# Mutating an antibody Fv against toxin HicA

The starting design is an antibody Fv whose loops sit against a helix and a neighbouring strand of toxin HicA, a surface rich in lysine and arginine. All structures here are computed models, and the binding outcomes are predictions drawn from them rather than measurements.

Target sequence: MRKLRDIKGREVVKAFMKTGGVKRKGKGDHINIKMPNGQIITIPESKKIKIGLLKAAIRKAGLTEEEFIELL

Starting design: VH: QVQLVQSGAEVKKPGASVKVSCKGSGYTITDHDLHWVRQAPGQRLEWIGEILPDLGFGYYNQKFKGRVTLTVDISASTAYMELSSLRSEDTAVYYCARYYKDSSDLEYFDVWGQGTLVTVSS VL: DVVMTQSPLSLPVTPGEPASISCRSSQSLVDDGGKIYLNWYLQKPGQSPQLLIYGASNRFSGVPDRFSGSGSGTDFTLKISRVEAEDVGVYYCMQDLYTPYTFGQGTKVEIK

The two are predicted to dock like this:
């Protein structure tokens, strides 16, 4: 089972798009993902995401951490 | 010097599958995303999807949901597009294209493959 | 999906004269930082597409300066100041802000 450490932003974008998220480019390396629950989540794509920001993004996406890990 | 070279033309019957290859040279295939675009006779260009070679992940135009698989063989520097359940309307030239990101984070298709004609006829 | 609409669809030109191609998108192609996600490609007869303009107005390396792009928001223009015989082909605008990425119908430029 993969842990929530050392996750690149590209991997977060991949996981959210698997659940039906729709991507739109944003400023710099940021990607905006409109999730099916109506939330818009912004992810810096090119870097490792800090654990606090990742957990907040997962909650905003309407996912549990375990659900997110299965999407990796 | 960067090149994308695609496999040759294919003739298929409806219901079959086709797998088109795209070999990159002059760059490291995992440094840039690769996209697939097709053009039916007399029609506009149509985006099929992209492969993130570093992640082995393909993202597809919803139009092709369930019929398209994008993959990469990093050691061979070769990407593949497989389209299943072929129909006559899938007759098109299929292109691979490198998606380059410049220093200002703008992205564009800077190198295209030569195209692969896929003909679907009974 | 973002709809890209070009005009005219057919553009016969006399060599040495200017040409202008319009592209309109159904949504703004500008991101939160002001970058514009509108590109222009030329497909010469029998060839793969080639990039001319990216980010609405930036000429790609090796593209002659007779090609220029302009516009923002939903309205964009490609201009050729003096058309040459080698410029014949189909010109496509393309947006890559929203997936799926989409192309215009194409504008066929030909010598009359």
């Amino acid at each position: 089972m993969r842990k929530l450490r050392d996750i690149k932003g590209r991997e977060v974008v991949k996981a959210f798009m698997k659940t039906g998220g729709v991507k739109r480019k944003g400023k710099g390396d940021h990607i905006n993902i409109k999730m099916p629950n109506g939330q818009i989540i912004t992810i810096p794509e090119s870097k490792k995401i800090k654990i606090g920001l990742l957990k907040a993004a997962i909650r905003k996406a309407g996912l549990t951490e375990e659900e997110f890990i299965e999407l990796l | 010097q960067v090149q994308l070279v695609q496999s040759g033309a294919e003739v298929k019957k409806p219901g079959a599958s086709v797998k088109v290859s795209c070999k990159g040279s002059g760059y490291t295939i995992t440094d840039h995303d690769l996209h697939w675009v097709r053009q039916a006779p007399g029609q506009r260009l149509e985006w099929i999807g992209e492969i993130l070679p570093d992640l082995g992940f393909g993202y597809y135009n919803q139009k092709f949901k369930g019929r398209v698989t994008l993959t990469v063989d990093i050691s061979a520097s070769t990407a593949y597009m497989e389209l299943s359940s072929l129909r006559s309307e899938d007759t098109a030239v299929y292109y691979c294209a490198r998606y380059y990101k410049d220093s200002s984070d703008l992205e564009y298709f800077d190198v295209w493959g030569q195209g692969t004609l896929v003909t679907v006829s009974s | 999906d973002v709809v890209m609409t070009q005009s005219p669809l057919s553009l016969p030109v006399t060599p040495g004269e200017p040409a202008s191609i319009s592209c309109r998108s159904s949504q703004s192609l500008v991101d939160d930082g002001g970058k514009i996600y509108l590109n222009w490609y030329l497909q010469k007869p029998g060839q793969s597409p080639q990039l001319l303009i990216y980010g609405a107005s930036n000429r790609f390396s090796g593209v002659p300066d007779r090609f220029s792009g302009s516009g923002s928001g939903t309205d964009f223009t490609l201009k050729i100041s003096r058309v040459e015989a080698e410029d014949v082909g189909v010109y496509y605008c393309m947006q890559d802000l929203y997936t799926p990425y989409t192309f215009g119908q194409g504008t066929k430029v030909e010598i009359k």

Residues are numbered sequentially along each chain, not by an antibody scheme. Binder residues carry the label VH or VL, and the others belong to HicA.

On the helix, VH D33 and VH D54 form salt bridges with HicA R10, while VH L52, VH L55, VH F57 and VH Y59 pack along the stretch from R10 to K18. On the strand, VH E50 pairs with HicA K23, and VH E107 and VL D96 pair with K25. The light chain also lies against the target's R24 and G26, and VL L97 hydrogen-bonds to K25, backbone to backbone.

Each mutant is compared with the parent sequence, meaning the best design up to that point.

## 1. VH L52W

For binding to the target, VH L52W is predicted to be strongly beneficial. The leucine, in CDR-H2, touches only HicA R10. Tryptophan keeps that contact and extends to V13, K14 and M17, while VH F57 also picks up M17. The broad ring probably covers nonpolar helix surface that leucine cannot reach. This mutant becomes the parent sequence.

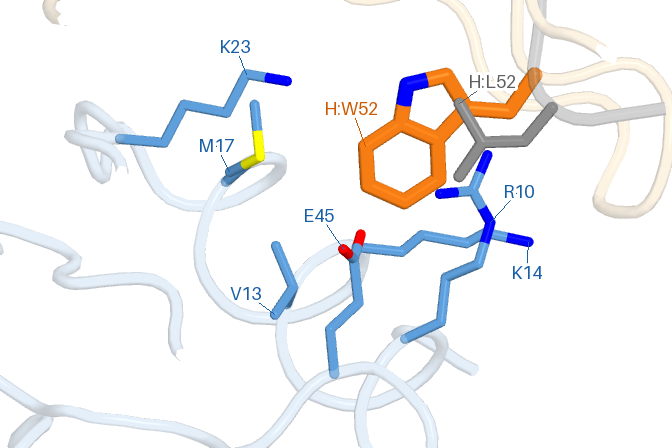
VH L52W, with the old side chain in gray, the new one in orange, and HicA residues including R10, V13, K14 and M17 in blue. These views use one predicted model apiece and draw its polar contacts as dashes; the discussion ignores those that don't recur across predictions.

## 2. VH D105Y

VH D105Y versus the parent sequence: the predicted advantage goes to the mutant. The aspartate in CDR-H3 only grazes HicA G28, whereas tyrosine rests against both G28 and D29. Covering this loop may help, as may removing a negative charge near the acidic D29.

Contacts around HicA K25 also shift: VH E107 packs against it and VL Y101 gains a hydrogen bond to it, while VL D96 loses its salt bridge. The mutation is carried forward.

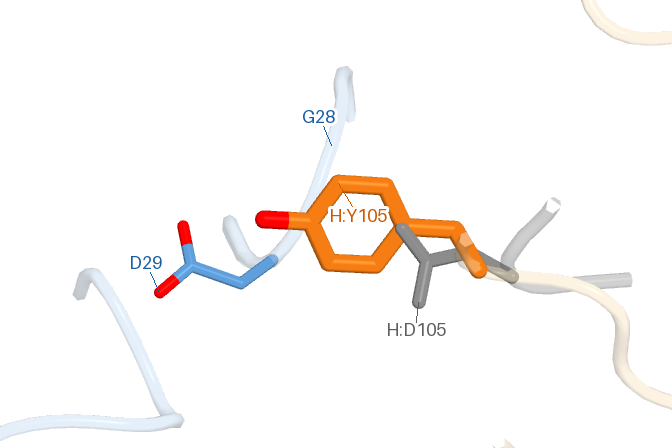
VH D105Y beside HicA G28 and D29.

## 3. VH W52K

The predicted consequence of VH W52K for complex formation is a large loss. Tryptophan spans HicA R10, V13, K14 and M17, but with lysine the complex cannot be modelled reliably. A likely reason is that lysine gives up the broad packing surface and brings a positive charge close to R10 and K14. Tryptophan stays.

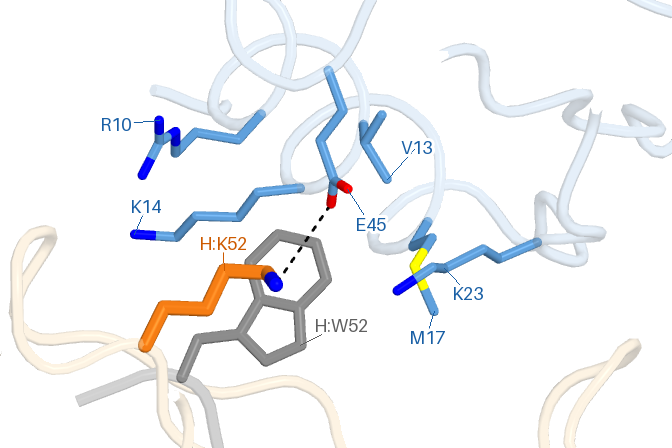
VH W52K with HicA R10, V13, K14, M17, K23 and E45.

## 4. VH D54N

Basically, VH D54N pushes predicted binding sharply downward. The aspartate in CDR-H2 forms a salt bridge with HicA R10, and the mutant has no dependable placement on the target. Asparagine is nearly the same size but neutral, which suggests that the charge matters here. The parent sequence is unchanged.

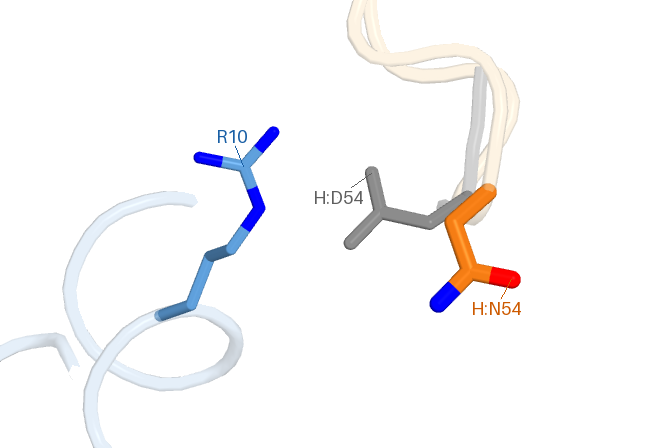
VH D54N laid onto the parent's pose, next to HicA R10.

## 5. VH Y105F

If the binder is given VH Y105F, it is expected to bind the target far worse. Tyrosine lies against HicA G28 and D29, while phenylalanine yields no trustworthy pose. Only the hydroxyl is removed, so a polar group on the ring seems to matter. No hydrogen bond from that hydroxyl to the target is seen, however, and the contacts do not explain so large a drop.

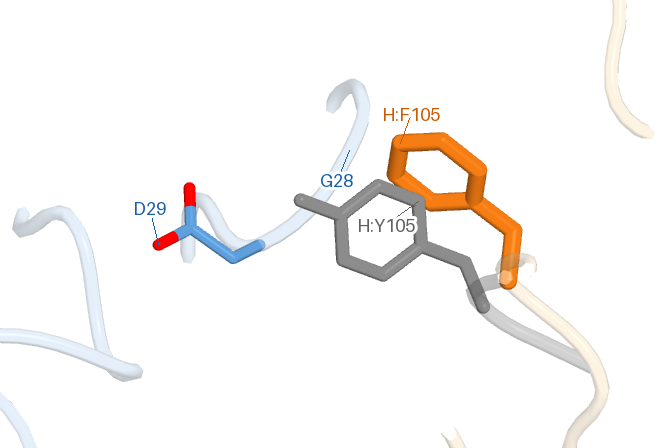
VH Y105F superimposed on the parent's pose, with HicA G28 and D29.

## 6. VH Y59H

For binding to the target, VH Y59H is predicted to be roughly neutral. Tyrosine and histidine both pack against HicA M17 from this CDR-H2 position, so the smaller ring appears sufficient. With no clear gain, the parent sequence keeps its tyrosine.

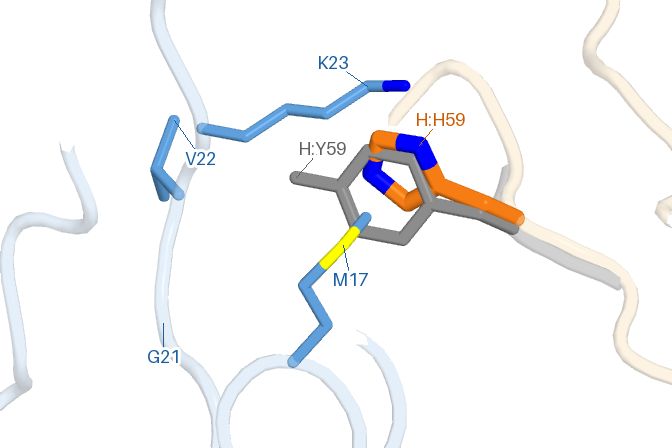
VH Y59H near HicA M17, G21, V22 and K23.

## 7. VH F57S

VH F57S versus the parent sequence: the parent has a large predicted advantage. This CDR-H2 phenylalanine lies across HicA K14, M17 and K18, and the serine mutant cannot be placed with confidence. Lysine has a long hydrocarbon stem beneath its charge, so these residues can offer a nonpolar bed for a ring. Serine is probably too small and polar to use it.

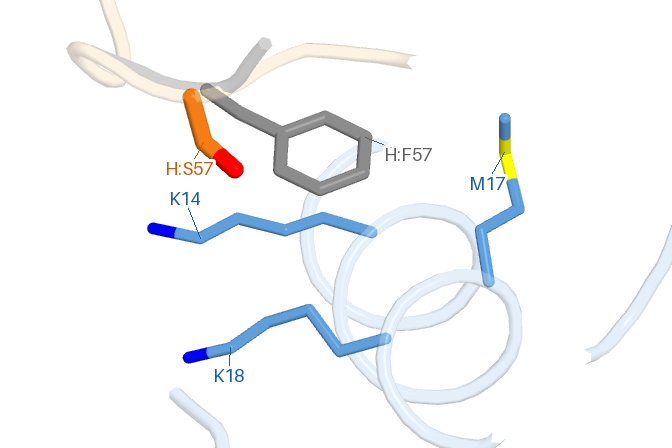
VH F57S laid onto the parent's pose, facing HicA K14, M17 and K18.

## 8. VH D54E

Put simply, VH D54E drives predicted binding far down. Aspartate pairs with HicA R10, whereas glutamate pairs with K14 instead. The charge is the same, so the extra methylene group seems to spoil the geometry needed for R10. A salt bridge to another partner is apparently no substitute, and aspartate stays.

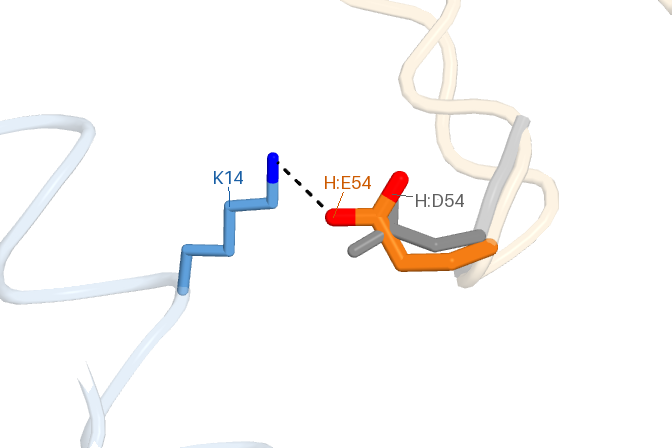
VH D54E beside HicA K14, with the parent laid onto the mutant's pose.

## 9. VL Y37E

Given VL Y37E, the binder is expected to bind much more weakly. The tyrosine in CDR-L1 packs against HicA K25, and no reliable complex emerges with glutamate. An acid near a lysine can look attractive, but K25 already pairs with VH E107. The ring's packing is probably worth more here than another charge.

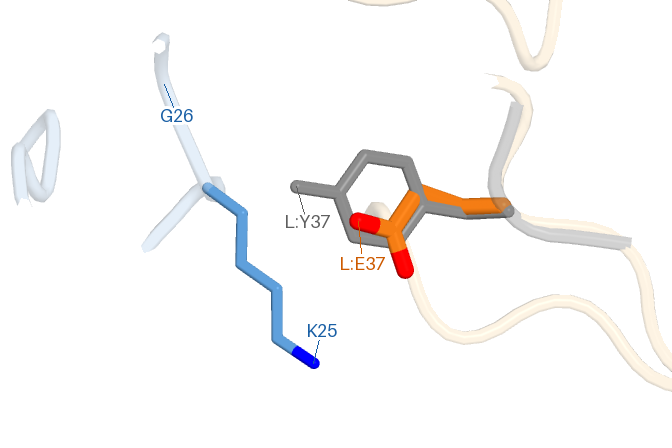
VL Y37E overlaid on the parent's pose, with HicA K25 and G26.

## 10. VL Y98E

If the binder carries VL Y98E, it is predicted to bind the target better. The tyrosine in CDR-L3 packs against HicA R24 and hydrogen-bonds to it. Glutamate packs against V22, R24 and K34 and forms salt bridges with both basic residues, although VL D32 loses its own bridge to R24.

An acid seems to suit this spot because it can engage R24 and K34 together while still packing. The mutation joins the parent sequence.

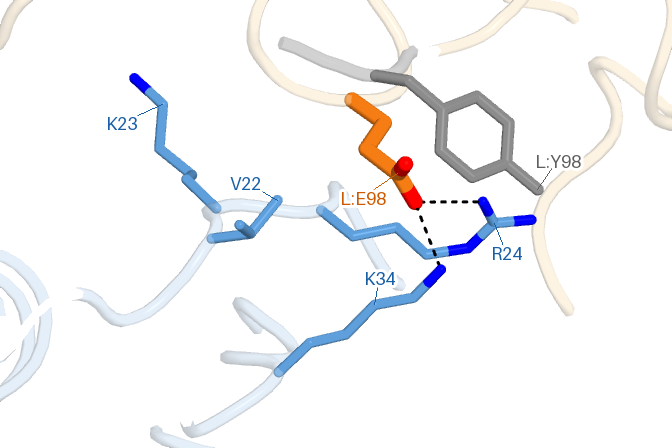
VL Y98E among HicA V22, K23, R24 and K34.

## 11. VL Y37V

For binding to the target, VL Y37V is predicted to be highly detrimental. Tyrosine leans on HicA K25, while the valine mutant has no convincing pose. Valine is nonpolar but short and branched. Taken with the glutamate result, this suggests that the position needs the reach or flat face of tyrosine.

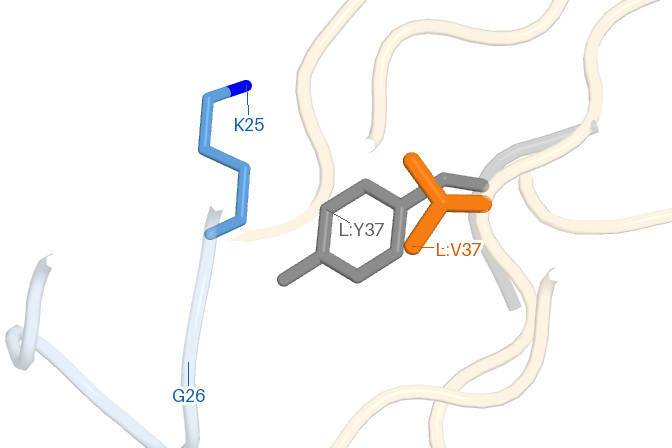
VL Y37V laid onto the parent's pose, near HicA K25 and G26.

## 12. VH G56D

VH G56D versus the parent sequence is about a tie in predicted binding. Neither glycine nor aspartate makes a lasting contact with HicA from this CDR-H2 position. Extra negative charge seems to offer little without a partner, even against so basic a target. Glycine is retained.

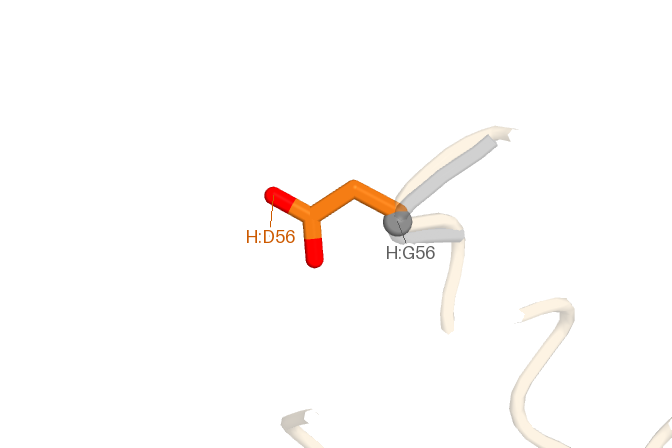
VH G56D, with no HicA residue close enough to be drawn.

## 13. VH F57Q

For complex formation, VH F57Q brings a large predicted loss. Phenylalanine covers HicA K14, M17 and K18, whereas glutamine leaves the binder's placement uncertain. Glutamine is longer than serine yet also fares badly, which points to a need for a broad nonpolar surface.

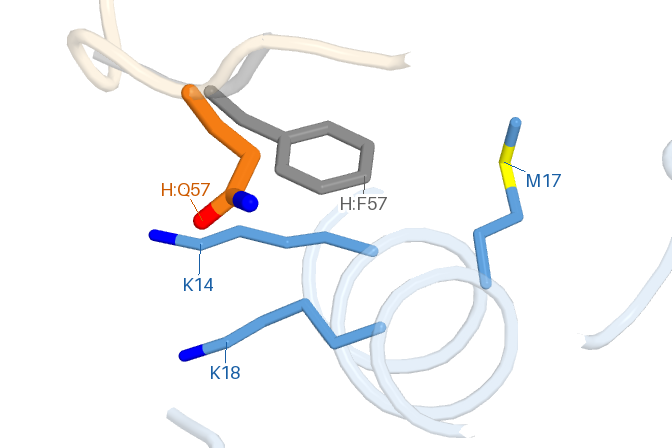
VH F57Q superimposed on the parent's pose, with HicA K14, M17 and K18.

## 14. VH W52D

Basically, VH W52D sends predicted binding steeply downward. Aspartate trades the tryptophan's packing across HicA R10, V13, K14 and M17 for a salt bridge with R10. Meanwhile VH D33 loses its bridge to R10, VH L55 its backbone hydrogen bond to K14, and VH F57 its contact with M17.

The new acid may merely displace an existing partner of R10 while leaving the helix uncovered. Tryptophan now outranks leucine and both charged replacements, so it stays.

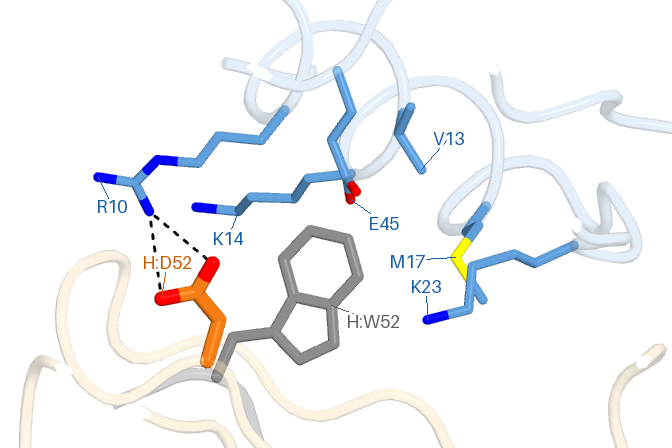
VH W52D with HicA residues including R10, V13, K14 and M17.

## 15. VH Y105H

If the binder is given VH Y105H, it is expected to bind about as well as before. Histidine rests against HicA G28 and D29, as tyrosine does. Both combine a ring with a polar group, which may be why they fare better than aspartate or phenylalanine. The parent sequence keeps tyrosine.

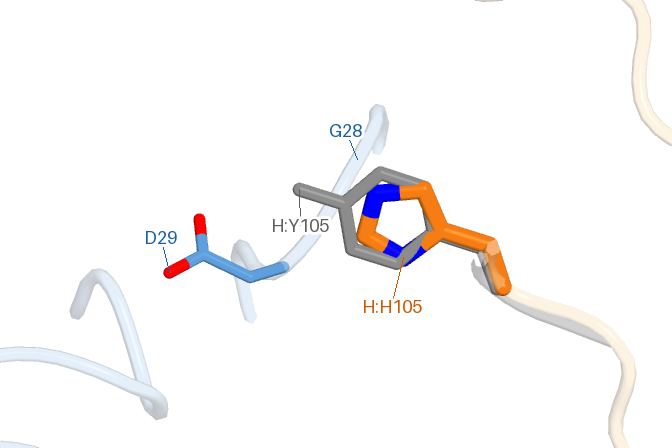
VH Y105H beside HicA G28 and D29.

## 16. VH D54K

For binding to the target, VH D54K is predicted to be severely detrimental. The acid that pairs with HicA R10 becomes a base likely to repel it, and no credible pose results. Together with asparagine and glutamate, lysine suggests that this position needs both a negative charge and a short side chain.

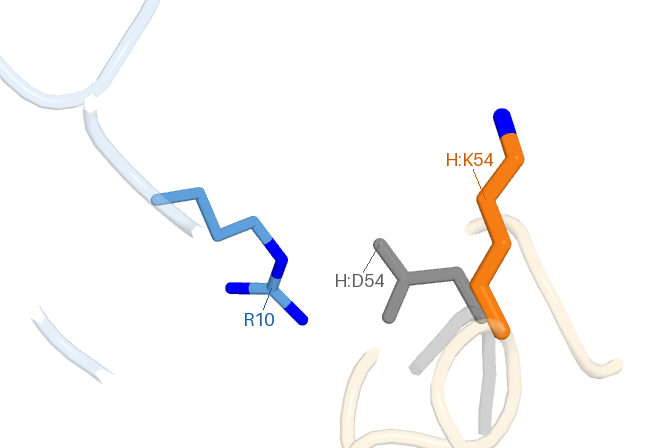
VH D54K overlaid on the parent's pose, next to HicA R10.

## 17. VH Y99W

VH Y99W versus the parent sequence: predicted binding is roughly level. The tyrosine in CDR-H3 hydrogen-bonds to HicA K25, which tryptophan only brushes. Elsewhere, VL K35 gains hydrogen bonds to the target backbone at G26 and G28, and VL Y37 does so at G26. VL L97 stops packing against K25, and VL E98 against K34. These gains and losses may cancel, and the mutation is not kept.

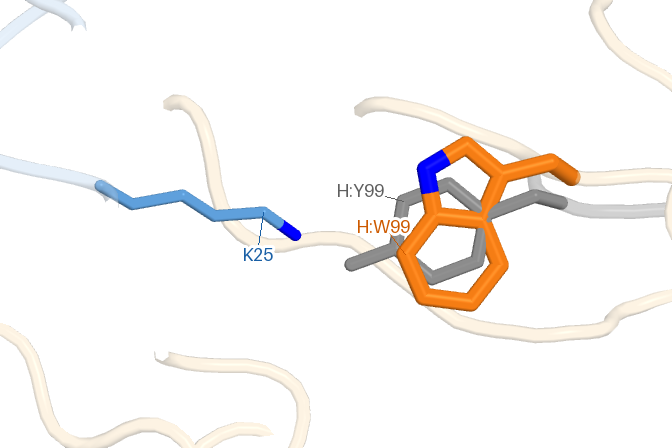
VH Y99W near HicA K25.

## The final design

The best design overall is mutant 10, which carries VH L52W, VH D105Y and VL Y98E. It is predicted to bind far better than the starting design, and its interface is modelled with confidence.

Final design: VH: QVQLVQSGAEVKKPGASVKVSCKGSGYTITDHDLHWVRQAPGQRLEWIGEIWPDLGFGYYNQKFKGRVTLTVDISASTAYMELSSLRSEDTAVYYCARYYKDSSYLEYFDVWGQGTLVTVSS VL: DVVMTQSPLSLPVTPGEPASISCRSSQSLVDDGGKIYLNWYLQKPGQSPQLLIYGASNRFSGVPDRFSGSGSGTDFTLKISRVEAEDVGVYYCMQDLETPYTFGQGTKVEIK

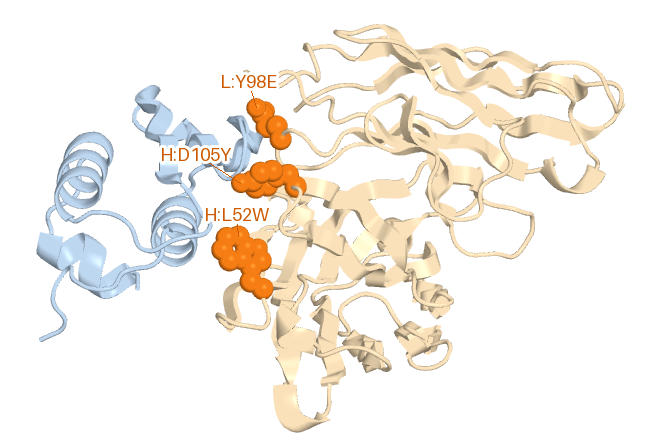
The whole final complex, with HicA in pale blue, the binder in pale orange, and the side chains that differ from the start as orange spheres.

## What HicA wants from a binder

On the HicA helix, the predictions favor large aromatic side chains: VH W52 over R10, V13, K14 and M17, and VH F57 over K14, M17 and K18. Beside them they favor the short acid VH D54, which holds R10 together with VH D33. Either tyrosine or histidine serves at VH 59.

On the strands, they favor glutamate at VL 98, within reach of HicA R24 and K34, and tyrosine at VL 37, against K25. The salt bridges from VH E50 to K23 and VH E107 to K25 persist in the final model, though no mutant tests them. At the target's G28 and D29 loop, the preference is for a ring with a polar group, tyrosine or histidine, at VH 105.

The predictions argue against a charge at VH 52, against replacing the rings at VH 57 or VL 37 with smaller nonaromatic side chains, and against even the mild-looking VH D54N, VH D54E and VH Y105F. Although this face of HicA is strongly basic, they favor an added acid only where it reaches basic partners without giving up the packing already there.